# Two Antibody Chains on a Helical Target

Our target is the lactose/cellobiose transporter subunit IIA of a bacterial phosphotransferase system, from Bacillota; such systems take up sugars and phosphorylate them on the way in.

Target sequence: MNIHENAFSIILHSGNARSKTMQALQSAREQQFSEADNLLEEAEKEINVAHKVQTEMIQSNARGEEINLSILLIHAQDHLMTAMLAIDLAKEILLLHKDKVQK

Our binder is an antibody Fv, a heavy-chain and a light-chain variable domain, each numbered sequentially from its first residue.

Starting binder: VH: QVQLVESGGNVVQPGRSLRLSCTASGFTFSKYNMHWVRQAPDKGLEWVAIILTEGGLTFYADSVKGRFTISRDNSKDTLYLQMNSLRAEDTAVYYCAKALTDGLGDKIMDVWGQGTTVTVSS VL: DIQMTQSPSTLSASVGDRVTITCRASQSIDDFLAWYQQKPGKAPKLLIYKADELESGVPSRFSGSGSGTEFTLTISGLQPDDFATYYCQQYYKGFTFGQGTKVEIK

Backbone model:
Amino acid sequence: MNIHENAFSIILHSGNARSKTMQALQSAREQQFSEADNLLEEAEKEINVAHKVQTEMIQSNARGEEINLSILLIHAQDHLMTAMLAIDLAKEILLLHKDKVQK
Amino acid sequence: QVQLVESGGNVVQPGRSLRLSCTASGFTFSKYNMHWVRQAPDKGLEWVAIILTEGGLTFYADSVKGRFTISRDNSKDTLYLQMNSLRAEDTAVYYCAKALTDGLGDKIMDVWGQGTTVTVSS
Amino acid sequence: DIQMTQSPSTLSASVGDRVTITCRASQSIDDFLAWYQQKPGKAPKLLIYKADELESGVPSRFSGSGSGTEFTLTISGLQPDDFATYYCQQYYKGFTFGQGTKVEIK
Repeated sequence: MNIHENAFSIILHSGNARSKTMQALQSAREQQFSEADNLLEEAEKEINVAHKVQTEMIQSNARGEEINLSILLIHAQDHLMTAMLAIDLAKEILLLHKDKVQK
Repeated sequence: QVQLVESGGNVVQPGRSLRLSCTASGFTFSKYNMHWVRQAPDKGLEWVAIILTEGGLTFYADSVKGRFTISRDNSKDTLYLQMNSLRAEDTAVYYCAKALTDGLGDKIMDVWGQGTTVTVSS
Repeated sequence: DIQMTQSPSTLSASVGDRVTITCRASQSIDDFLAWYQQKPGKAPKLLIYKADELESGVPSRFSGSGSGTEFTLTISGLQPDDFATYYCQQYYKGFTFGQGTKVEIK
């Protein structure tokens, strides 16, 4: 298992999820709600890939393969967790924007 | 217009070093991940390295790891590739490429430079 | 490392033909696949990303399909400008290109 490549993958997919989330909020401010919803869906797809890579490492460890922790892998977890939170909060913010224009 | 212009390609002997530059214009350079990709004569494309917008984060192909260093100077809108301990198999046209969208995680290369040629031979 | 295998390596076709290029990944990459076109002496040009999304300015005769491990690039109604080499590239984990498919005039 290539721990460096896995950490890299988590960082990039999580980073792209965060970027899509911020773009969705910009679209929501412009009342382009269909575009915002699509961007959040794309963000979730990216986070699911990062989560799959994490799950693969956990399952490999459960099968007896040793996981060597590194600063890069720890940093990758930070990106994953913050991107997940950003998506959750962005969904709430999007609902607020939609409520403002309803009526 | 988005434009990338590579320079610094040369003919050098094995074991020597060379530094490539890629000057960017037409976009906010600091907001985009940047890549180096190479192509040996009459061969396919080989990804070399990426540098993220998050300062200092870099990743390399196994074939160049430990020998090449990608870097950027956002104040000069310039991407660099420092190539040390050059080998004959490093002979290629080297392209820089920018990510399709801004942000940390974009991995798609939409705009490429014209390339600069590196030849490593005795 | 995810290996990308293209087929065929070379394809001869006439203007107006429908051509199909395939790309196979050694493991699932979902839809994280791009297609590039390269003409002799020039840099590659992005055609398709996310397996089936056309880049801006790319003619609609180009289309992509596939998910997982099997992907296709289709050119419907081949034009003189389309004789080039085509590369697939995965961006699921790392960045791996296929070996290329050269489309030549018959």

Every structure here, and every gain, loss or tie in binding, is a computed estimate, not a laboratory measurement.

## The starting pose

Both chains sit on target helices. Heavy-chain CDR-H2 lays I50, L52 and F59 around target F8 and L12, while heavy-chain E54 hydrogen-bonds target H75 and H79. In CDR-H3, heavy-chain K107 pairs with target E46. On the light-chain side, D30 and D31 meet target lysines K52 and K45, F32 rests against target H13, E46 and V49, and K93 reaches target E5 and N6. Mutations arrive in groups, so guess each outcome, but be careful about assigning credit.

## CDR-H2 and CDR-H3 beside the light-chain loops

The first design combines heavy-chain L57T in CDR-H2 with light-chain Y92D in CDR-L3. The L57T/Y92D variant is predicted to show far weaker binding than the running best, which stays the starting design. Heavy-chain L57 only grazes target I11, L72 and H75; light-chain Y92 lies on target V49, with a backbone hydrogen bond to H13. The variant's predicted placement is too uncertain to compare contacts. Trading a large aromatic for a small charge may hurt beside V49.

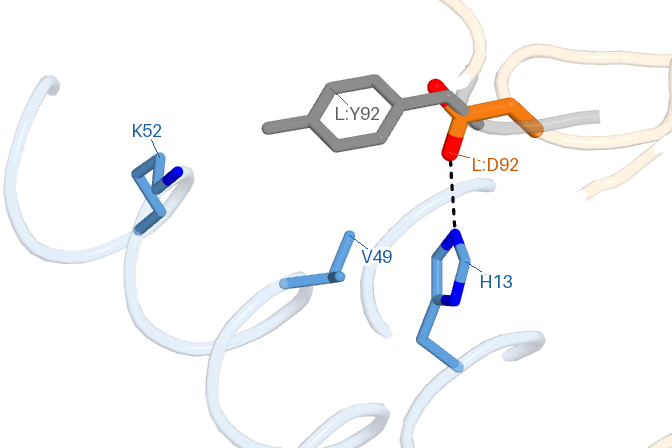
Light-chain Y92D, with the old side chain in gray, the new one in orange, and target residues H13, V49 and K52 in blue. Dashes in these pictures mark polar contacts in a single prediction; a bond that most other predictions lack is treated as absent in the text.

The second design brings heavy-chain G55E in CDR-H2, heavy-chain L104Y in CDR-H3 and light-chain F32Y in CDR-L1. With these three, the overall complex seems more tightly bound, by prediction, and all three carry forward. Heavy-chain E55 gains hydrogen bonds to target H75 and H79, where glycine had no steady contact. Heavy-chain Y104 still covers target G15 and H79, and its backbone now bonds N16's. Light-chain Y32 keeps its predecessor's contacts and adds a hydrogen bond to target E46. The added polar groups plausibly help, though we can't divide the credit.

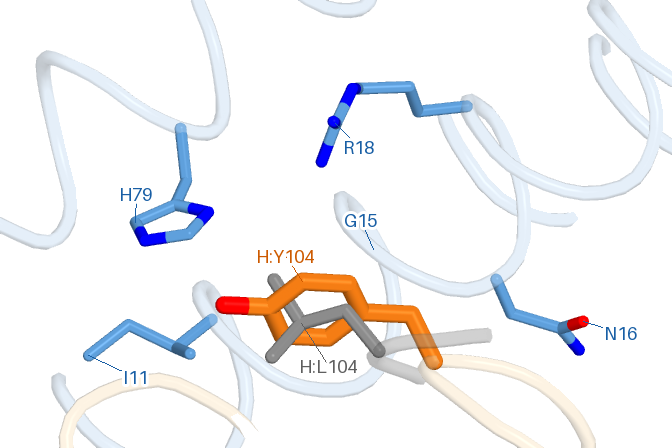
Heavy-chain L104Y, with target residues I11, G15, N16, R18 and H79.

The third design takes heavy-chain L52N in CDR-H2, light-chain D30N in CDR-L1 and light-chain G94P in CDR-L3. In this variant, the predicted bond with the target is weaker than in the running best, so none is kept. Heavy-chain L52 had covered target F8 and L12; N52 holds neither steadily. Light-chain N30 loses the salt bridge to target K52, as expected once the charge is gone. Light-chain P94 does gain contact with target E5, evidently not enough to compensate.

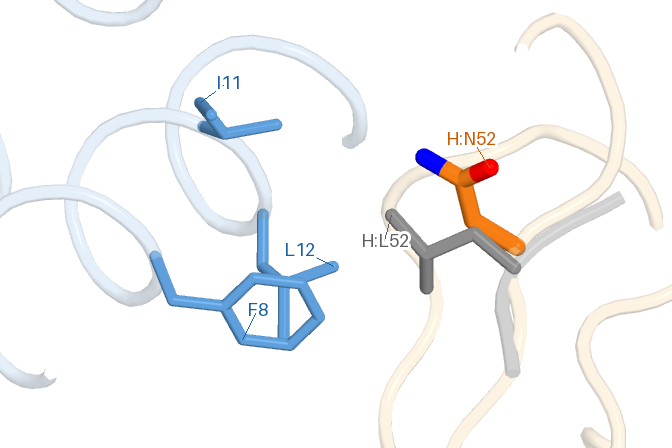
Heavy-chain L52N, with target residues F8, I11 and L12.

## CDR-H3 position 104 and the light-chain contacts

Next come heavy-chain Y104S in CDR-H3 and light-chain D30S in CDR-L1. Of the two, the running best and the Y104S/D30S variant, the better predicted binder of the target is the running best, which stands. Heavy-chain S104 keeps target G15 and the backbone bond to N16 but drops H79. Light-chain S30 gives up the salt bridge to target K52. A smaller side chain and a missing charge are both plausible causes.

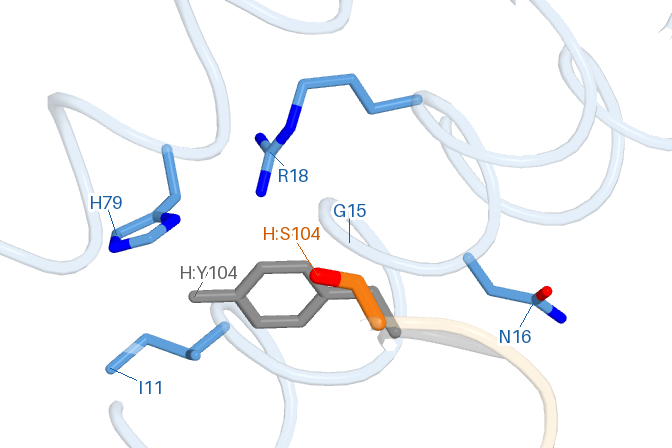
Heavy-chain Y104S, with target residues I11, G15, N16, R18 and H79.

Now heavy-chain Y104D in CDR-H3 joins light-chain Y92N in CDR-L3. The Y104D/Y92N variant is expected to show weaker binding than the running best, and is set aside. Heavy-chain D104 finds a salt bridge with target R18, yet loses H79 and the backbone bond to N16. Light-chain N92 hydrogen-bonds target H13 but no longer covers V49. The new charge pair probably doesn't repay the lost aromatic surface.

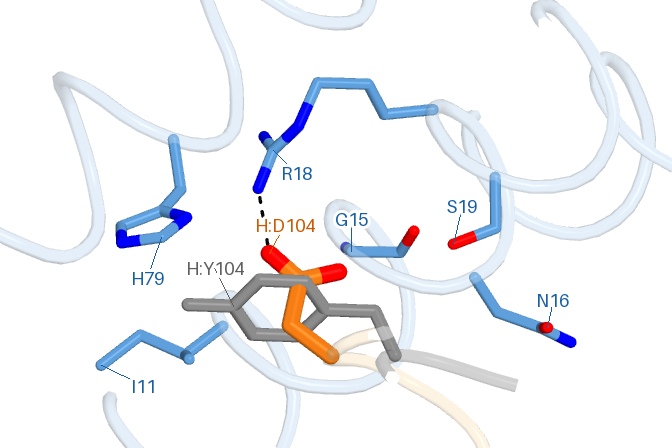
Heavy-chain Y104D, with target residues I11, G15, N16, R18, S19 and H79.

The next design has heavy-chain E54S in CDR-H2 and light-chain F95P in CDR-L3. With E54S and F95P, the overall complex seems more loosely bound in the prediction, so neither is adopted. Heavy-chain E54 had only a slight contact with target R18, and S54 has none that lasts. Light-chain F95 lies against target L12; P95 shifts to F8. Proline's smaller surface may be part of it, but the contacts don't settle the matter.

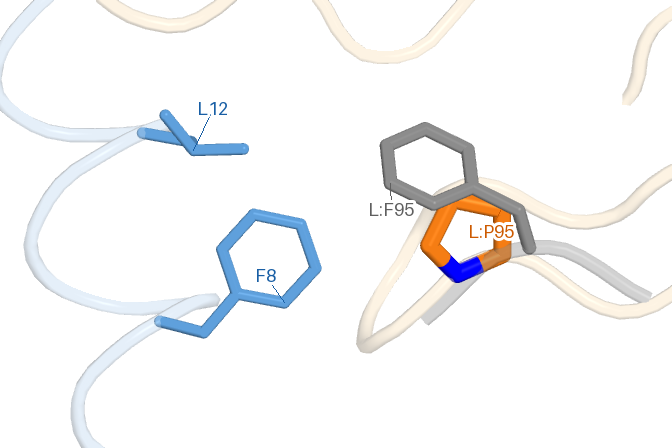
Light-chain F95P, with target residues F8 and L12.

Then heavy-chain G105T in CDR-H3 with light-chain K93E in CDR-L3. In the G105T/K93E variant, the predicted bond with the target is weaker than in the running best, which remains unchanged. Heavy-chain T105 actually gains a backbone hydrogen bond to target N16. Light-chain K93, however, had touched target E5 and S9, hydrogen-bonded N6 and paired with E56; E93 keeps only a faint touch on S9. Near two target glutamates, reversing the charge is a likely liability.

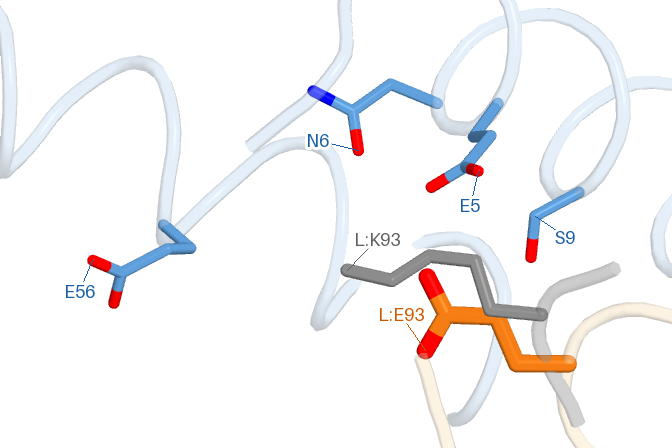
Light-chain K93E, with target residues E5, N6, S9 and E56.

Heavy-chain Y104D returns, this time with light-chain K93N in CDR-L3. Of the two, the running best and the Y104D/K93N variant, the better predicted binder of the target is the running best, and it carries on. This time heavy-chain D104 merely brushes target L12, without the R18 salt bridge seen earlier. Light-chain N93 still grazes target E5, N6 and S9 but can't pair with E56. Losing lysine's positive charge probably matters here.

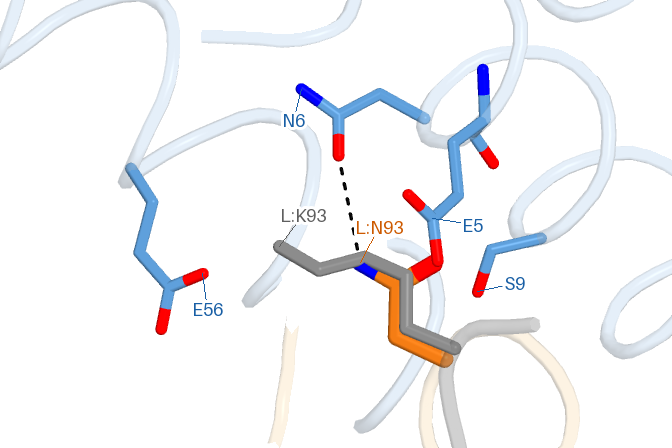
Light-chain K93N, with target residues E5, N6, S9 and E56.

## CDR-L1 position 32 and its neighbors

Here light-chain Y32N in CDR-L1 meets light-chain F95I in CDR-L3. The Y32N/F95I variant is predicted to show weaker binding than the running best, so both mutations are dropped. Light-chain Y32 covers target H13, E46 and V49 and hydrogen-bonds E46; N32 leaves only light contact with H13 and V49. Light-chain I95 moves from target L12 to F8. The loss of aromatic surface at both positions is a reasonable suspect.

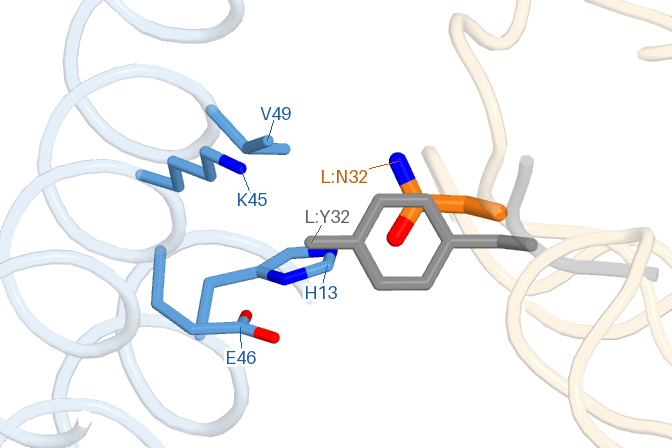
Light-chain Y32N, with target residues H13, K45, E46 and V49.

A triple follows: heavy-chain L57F in CDR-H2, heavy-chain Y104S in CDR-H3 and light-chain G94D in CDR-L3. With these mutations, the overall complex seems more loosely bound, as modelled, and the running best holds. Heavy-chain F57 exchanges target I11 for H75 while keeping L72. Heavy-chain S104 only skims target L12, G15 and S19. Light-chain D94 sits near target E5, where two negative charges should repel. Any of the three could contribute.

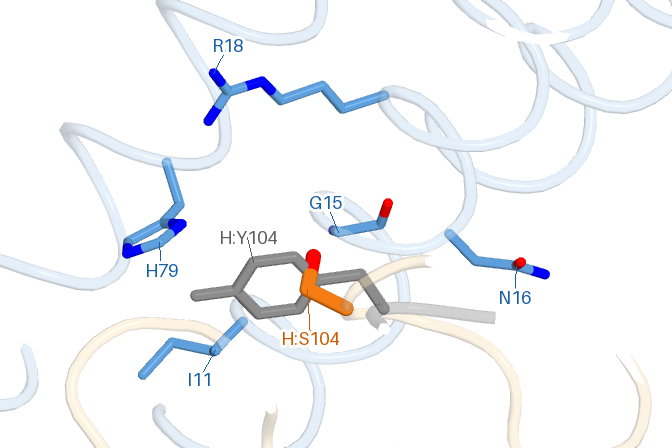
Heavy-chain Y104S in the triple variant, with target residues I11, G15, N16, R18 and H79.

Another triple: heavy-chain G105Y in CDR-H3, light-chain Y32D in CDR-L1 and light-chain G94H in CDR-L3. In this variant, the predicted bond with the target is far weaker than in the running best, and nothing is kept. The old heavy-chain G105 lightly touches target N16, light-chain Y32 serves H13, E46 and V49, and light-chain G94 grazes E5. No reliable new pose emerges, so new contacts can't be read. A negative D32 facing target E46 is one plausible problem.

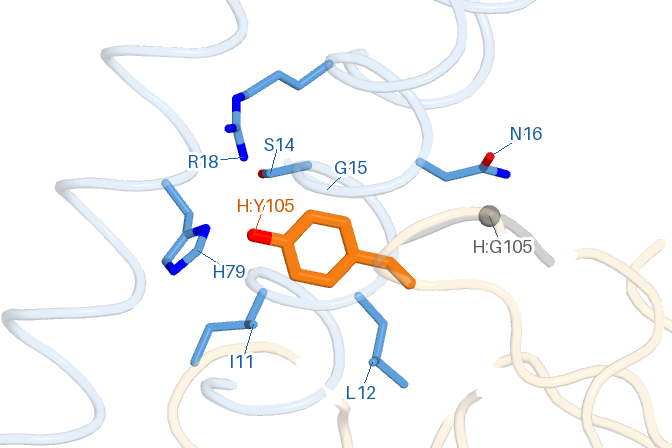
Heavy-chain G105Y laid onto the earlier design's pose, with target residues I11, L12, S14, G15, N16, R18 and H79.

Now heavy-chain Y104E in CDR-H3, light-chain Y32F in CDR-L1 and light-chain K93S in CDR-L3. Of the two, the running best and this variant, the better predicted binder of the target is the running best, which goes forward. Heavy-chain E104 keeps the backbone bond to target N16 but not G15 or H79. Light-chain F32 retains its surface contacts and loses the hydrogen bond to E46. Light-chain S93 gives up E5, N6, S9 and E56, plausibly because it is short and uncharged.

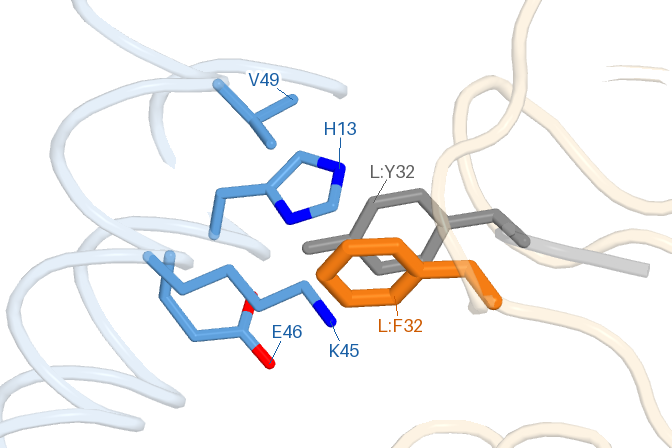
Light-chain Y32F, with target residues H13, K45, E46 and V49.

## The CDR-H2 surface and CDR-H3 position 107

Two CDR-H2 mutations come next, heavy-chain L52E and heavy-chain F59L. The L52E/F59L variant is predicted to show stronger binding than the running best, so both carry forward. Heavy-chain E52 gives up target L12 but still touches F8. Heavy-chain L59 keeps target E5 and F8 and adds H4, while the neighboring heavy-chain L57 gains F8. That extra nonpolar contact may help; the benefit of a charged E52 isn't obvious from its contacts.

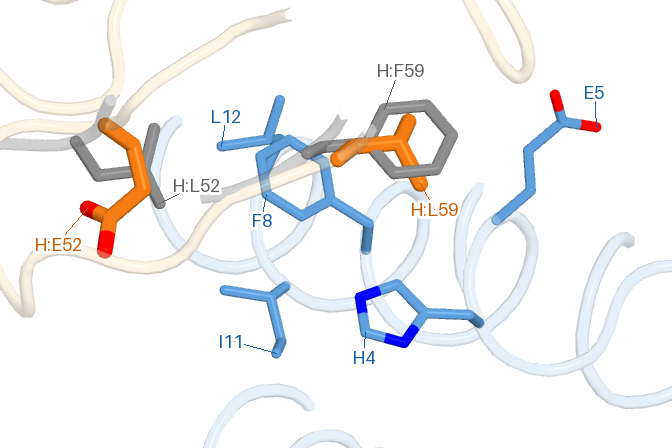
Heavy-chain L52E and F59L, with target residues H4, E5, F8, I11 and L12.

Heavy-chain L59F restores the original CDR-H2 residue, alongside heavy-chain K107Q in CDR-H3. With L59F and K107Q, the overall complex seems more tightly bound, again by prediction, and both join the running best. Heavy-chain F59 now touches only target F8, and Q107 keeps K107's contact with L12. Elsewhere, heavy-chain E54 gains a salt bridge to target R18, and Y104's backbone bonds S19. These new polar contacts may explain the gain, but not which mutation brings it.

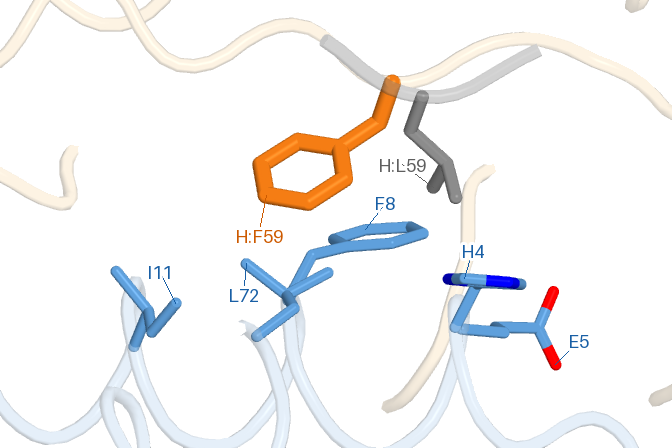
Heavy-chain L59F, with target residues H4, E5, F8, I11 and L72.

Next, heavy-chain E55D in CDR-H2 with heavy-chain Q107R in CDR-H3. In the E55D/Q107R variant, the predicted bond with the target is far weaker than in the running best, which keeps E55 and Q107. Heavy-chain D55 retains both hydrogen bonds, to target H75 and H79, but loses its surface contact with H75, perhaps because it is shorter. Heavy-chain R107 still touches L12. The E54 salt bridge to R18 disappears, yet so large a drop isn't fully explained.

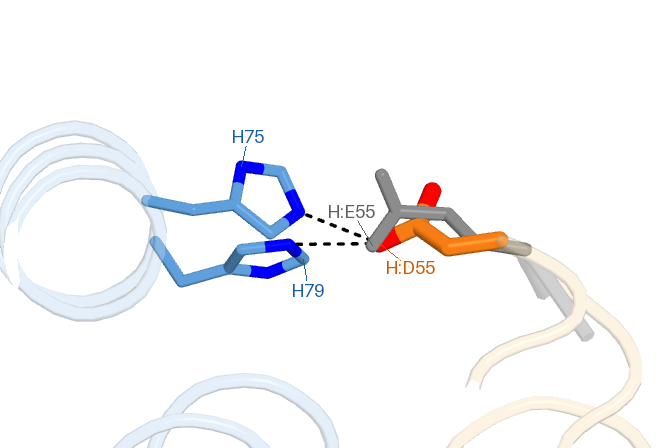
Heavy-chain E55D, with target residues H75 and H79.

## CDR-H2 position 55 and CDR-L3

Heavy-chain E55G in CDR-H2 now pairs with light-chain K93Y in CDR-L3. Of the two, the running best and the E55G/K93Y variant, the better predicted binder of the target is the running best, by a wide margin. Heavy-chain G55 has no side chain to hold target H75 and H79. Light-chain Y93 keeps E5, N6 and S9, including the N6 hydrogen bond, but loses V53 and the salt bridge to E56. Both losses fit the weaker prediction.

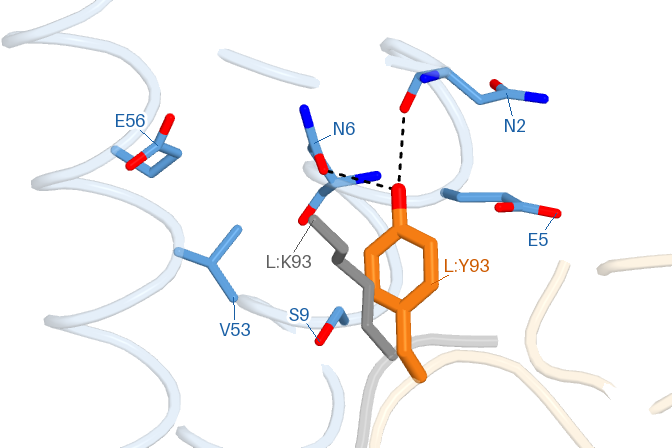
Light-chain K93Y, with target residues N2, E5, N6, S9, V53 and E56.

Light-chain Y92D comes back in CDR-L3, now with heavy-chain L57Y in CDR-H2. The L57Y/Y92D variant is expected to show far weaker binding than the running best, which is retained. Heavy-chain L57 had rested on target I11, and light-chain Y92 on V49, with backbone hydrogen bonds to S9 and H13. The new pose is again too uncertain to interpret. Y92D is common to both such pairings, which makes it a suspect, not a proven cause.

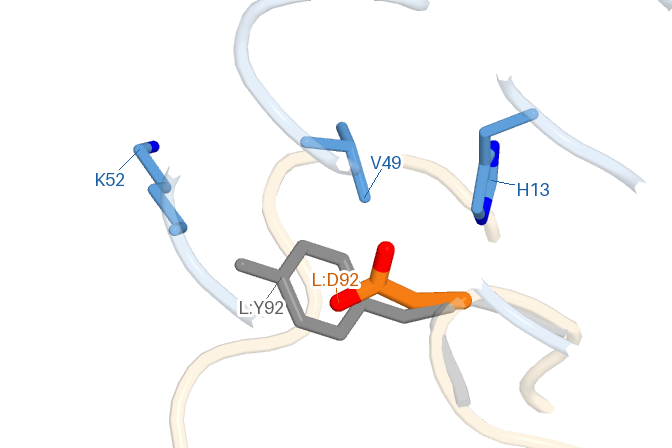
Light-chain Y92D laid onto the earlier design's pose, with target residues H13, V49 and K52.

Heavy-chain N33G in CDR-H1 accompanies heavy-chain E55G in CDR-H2. With N33G and E55G, the overall complex seems far more loosely bound, by prediction, and neither is carried forward. Heavy-chain N33 had only a light touch on target L12, while E55 held H75 and H79; both glycines lack steady contacts. The E54 salt bridge to R18 goes too. Losing E55's charged side chain is the likelier problem, though the pair doesn't isolate it.

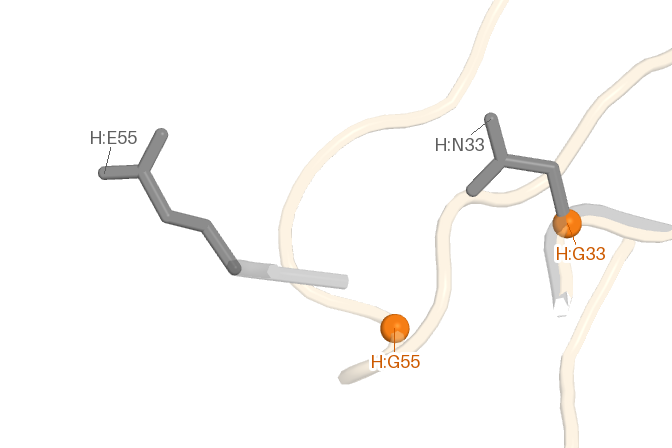
Heavy-chain N33G and E55G, with the old binder laid onto the new pose and no target residue close enough to be drawn.

## The whole interface

The best predicted design is therefore the one that gained L59F and K107Q. Relative to the start it carries heavy-chain L52E, G55E, L104Y and K107Q plus light-chain F32Y, with heavy-chain F59 back in place, and it is predicted to bind far better.

Final binder: VH: QVQLVESGGNVVQPGRSLRLSCTASGFTFSKYNMHWVRQAPDKGLEWVAIIETEEGLTFYADSVKGRFTISRDNSKDTLYLQMNSLRAEDTAVYYCAKALTDGYGDQIMDVWGQGTTVTVSS VL: DIQMTQSPSTLSASVGDRVTITCRASQSIDDYLAWYQQKPGKAPKLLIYKADELESGVPSRFSGSGSGTEFTLTISGLQPDDFATYYCQQYYKGFTFGQGTKVEIK

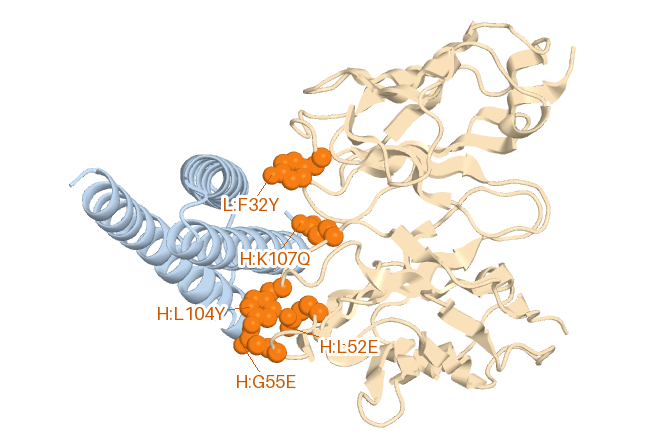
The whole final complex, with the target in pale blue, the binder in pale orange, and side chains that differ from the start as orange spheres.

## What this target wants from a binder

The predictions favor a glutamate at heavy-chain 55, facing target H75 and H79; aspartate and glycine appear only in much weaker variants. At heavy-chain 104 they favor tyrosine over serine, aspartate or glutamate, near target G15 and R18. Heavy-chain 52 accepts glutamate, 59 works as phenylalanine or leucine, and 107 suits glutamine against target L12.

On the light chain, they favor aromatics at 32 and 92, near target H13 and V49, with tyrosine at 32 also reaching E46. Keep lysine at 93, among target E5, N6 and E56, and a negative charge at 30 for K52. Phenylalanine at 95 looks preferable to proline or isoleucine.

What to avoid is extra negative charge near target E5, E46 and E56, and small replacements where an aromatic covers the surface. Most of these lessons come from combined mutations, so treat them as well-founded suspicions, each worth testing alone.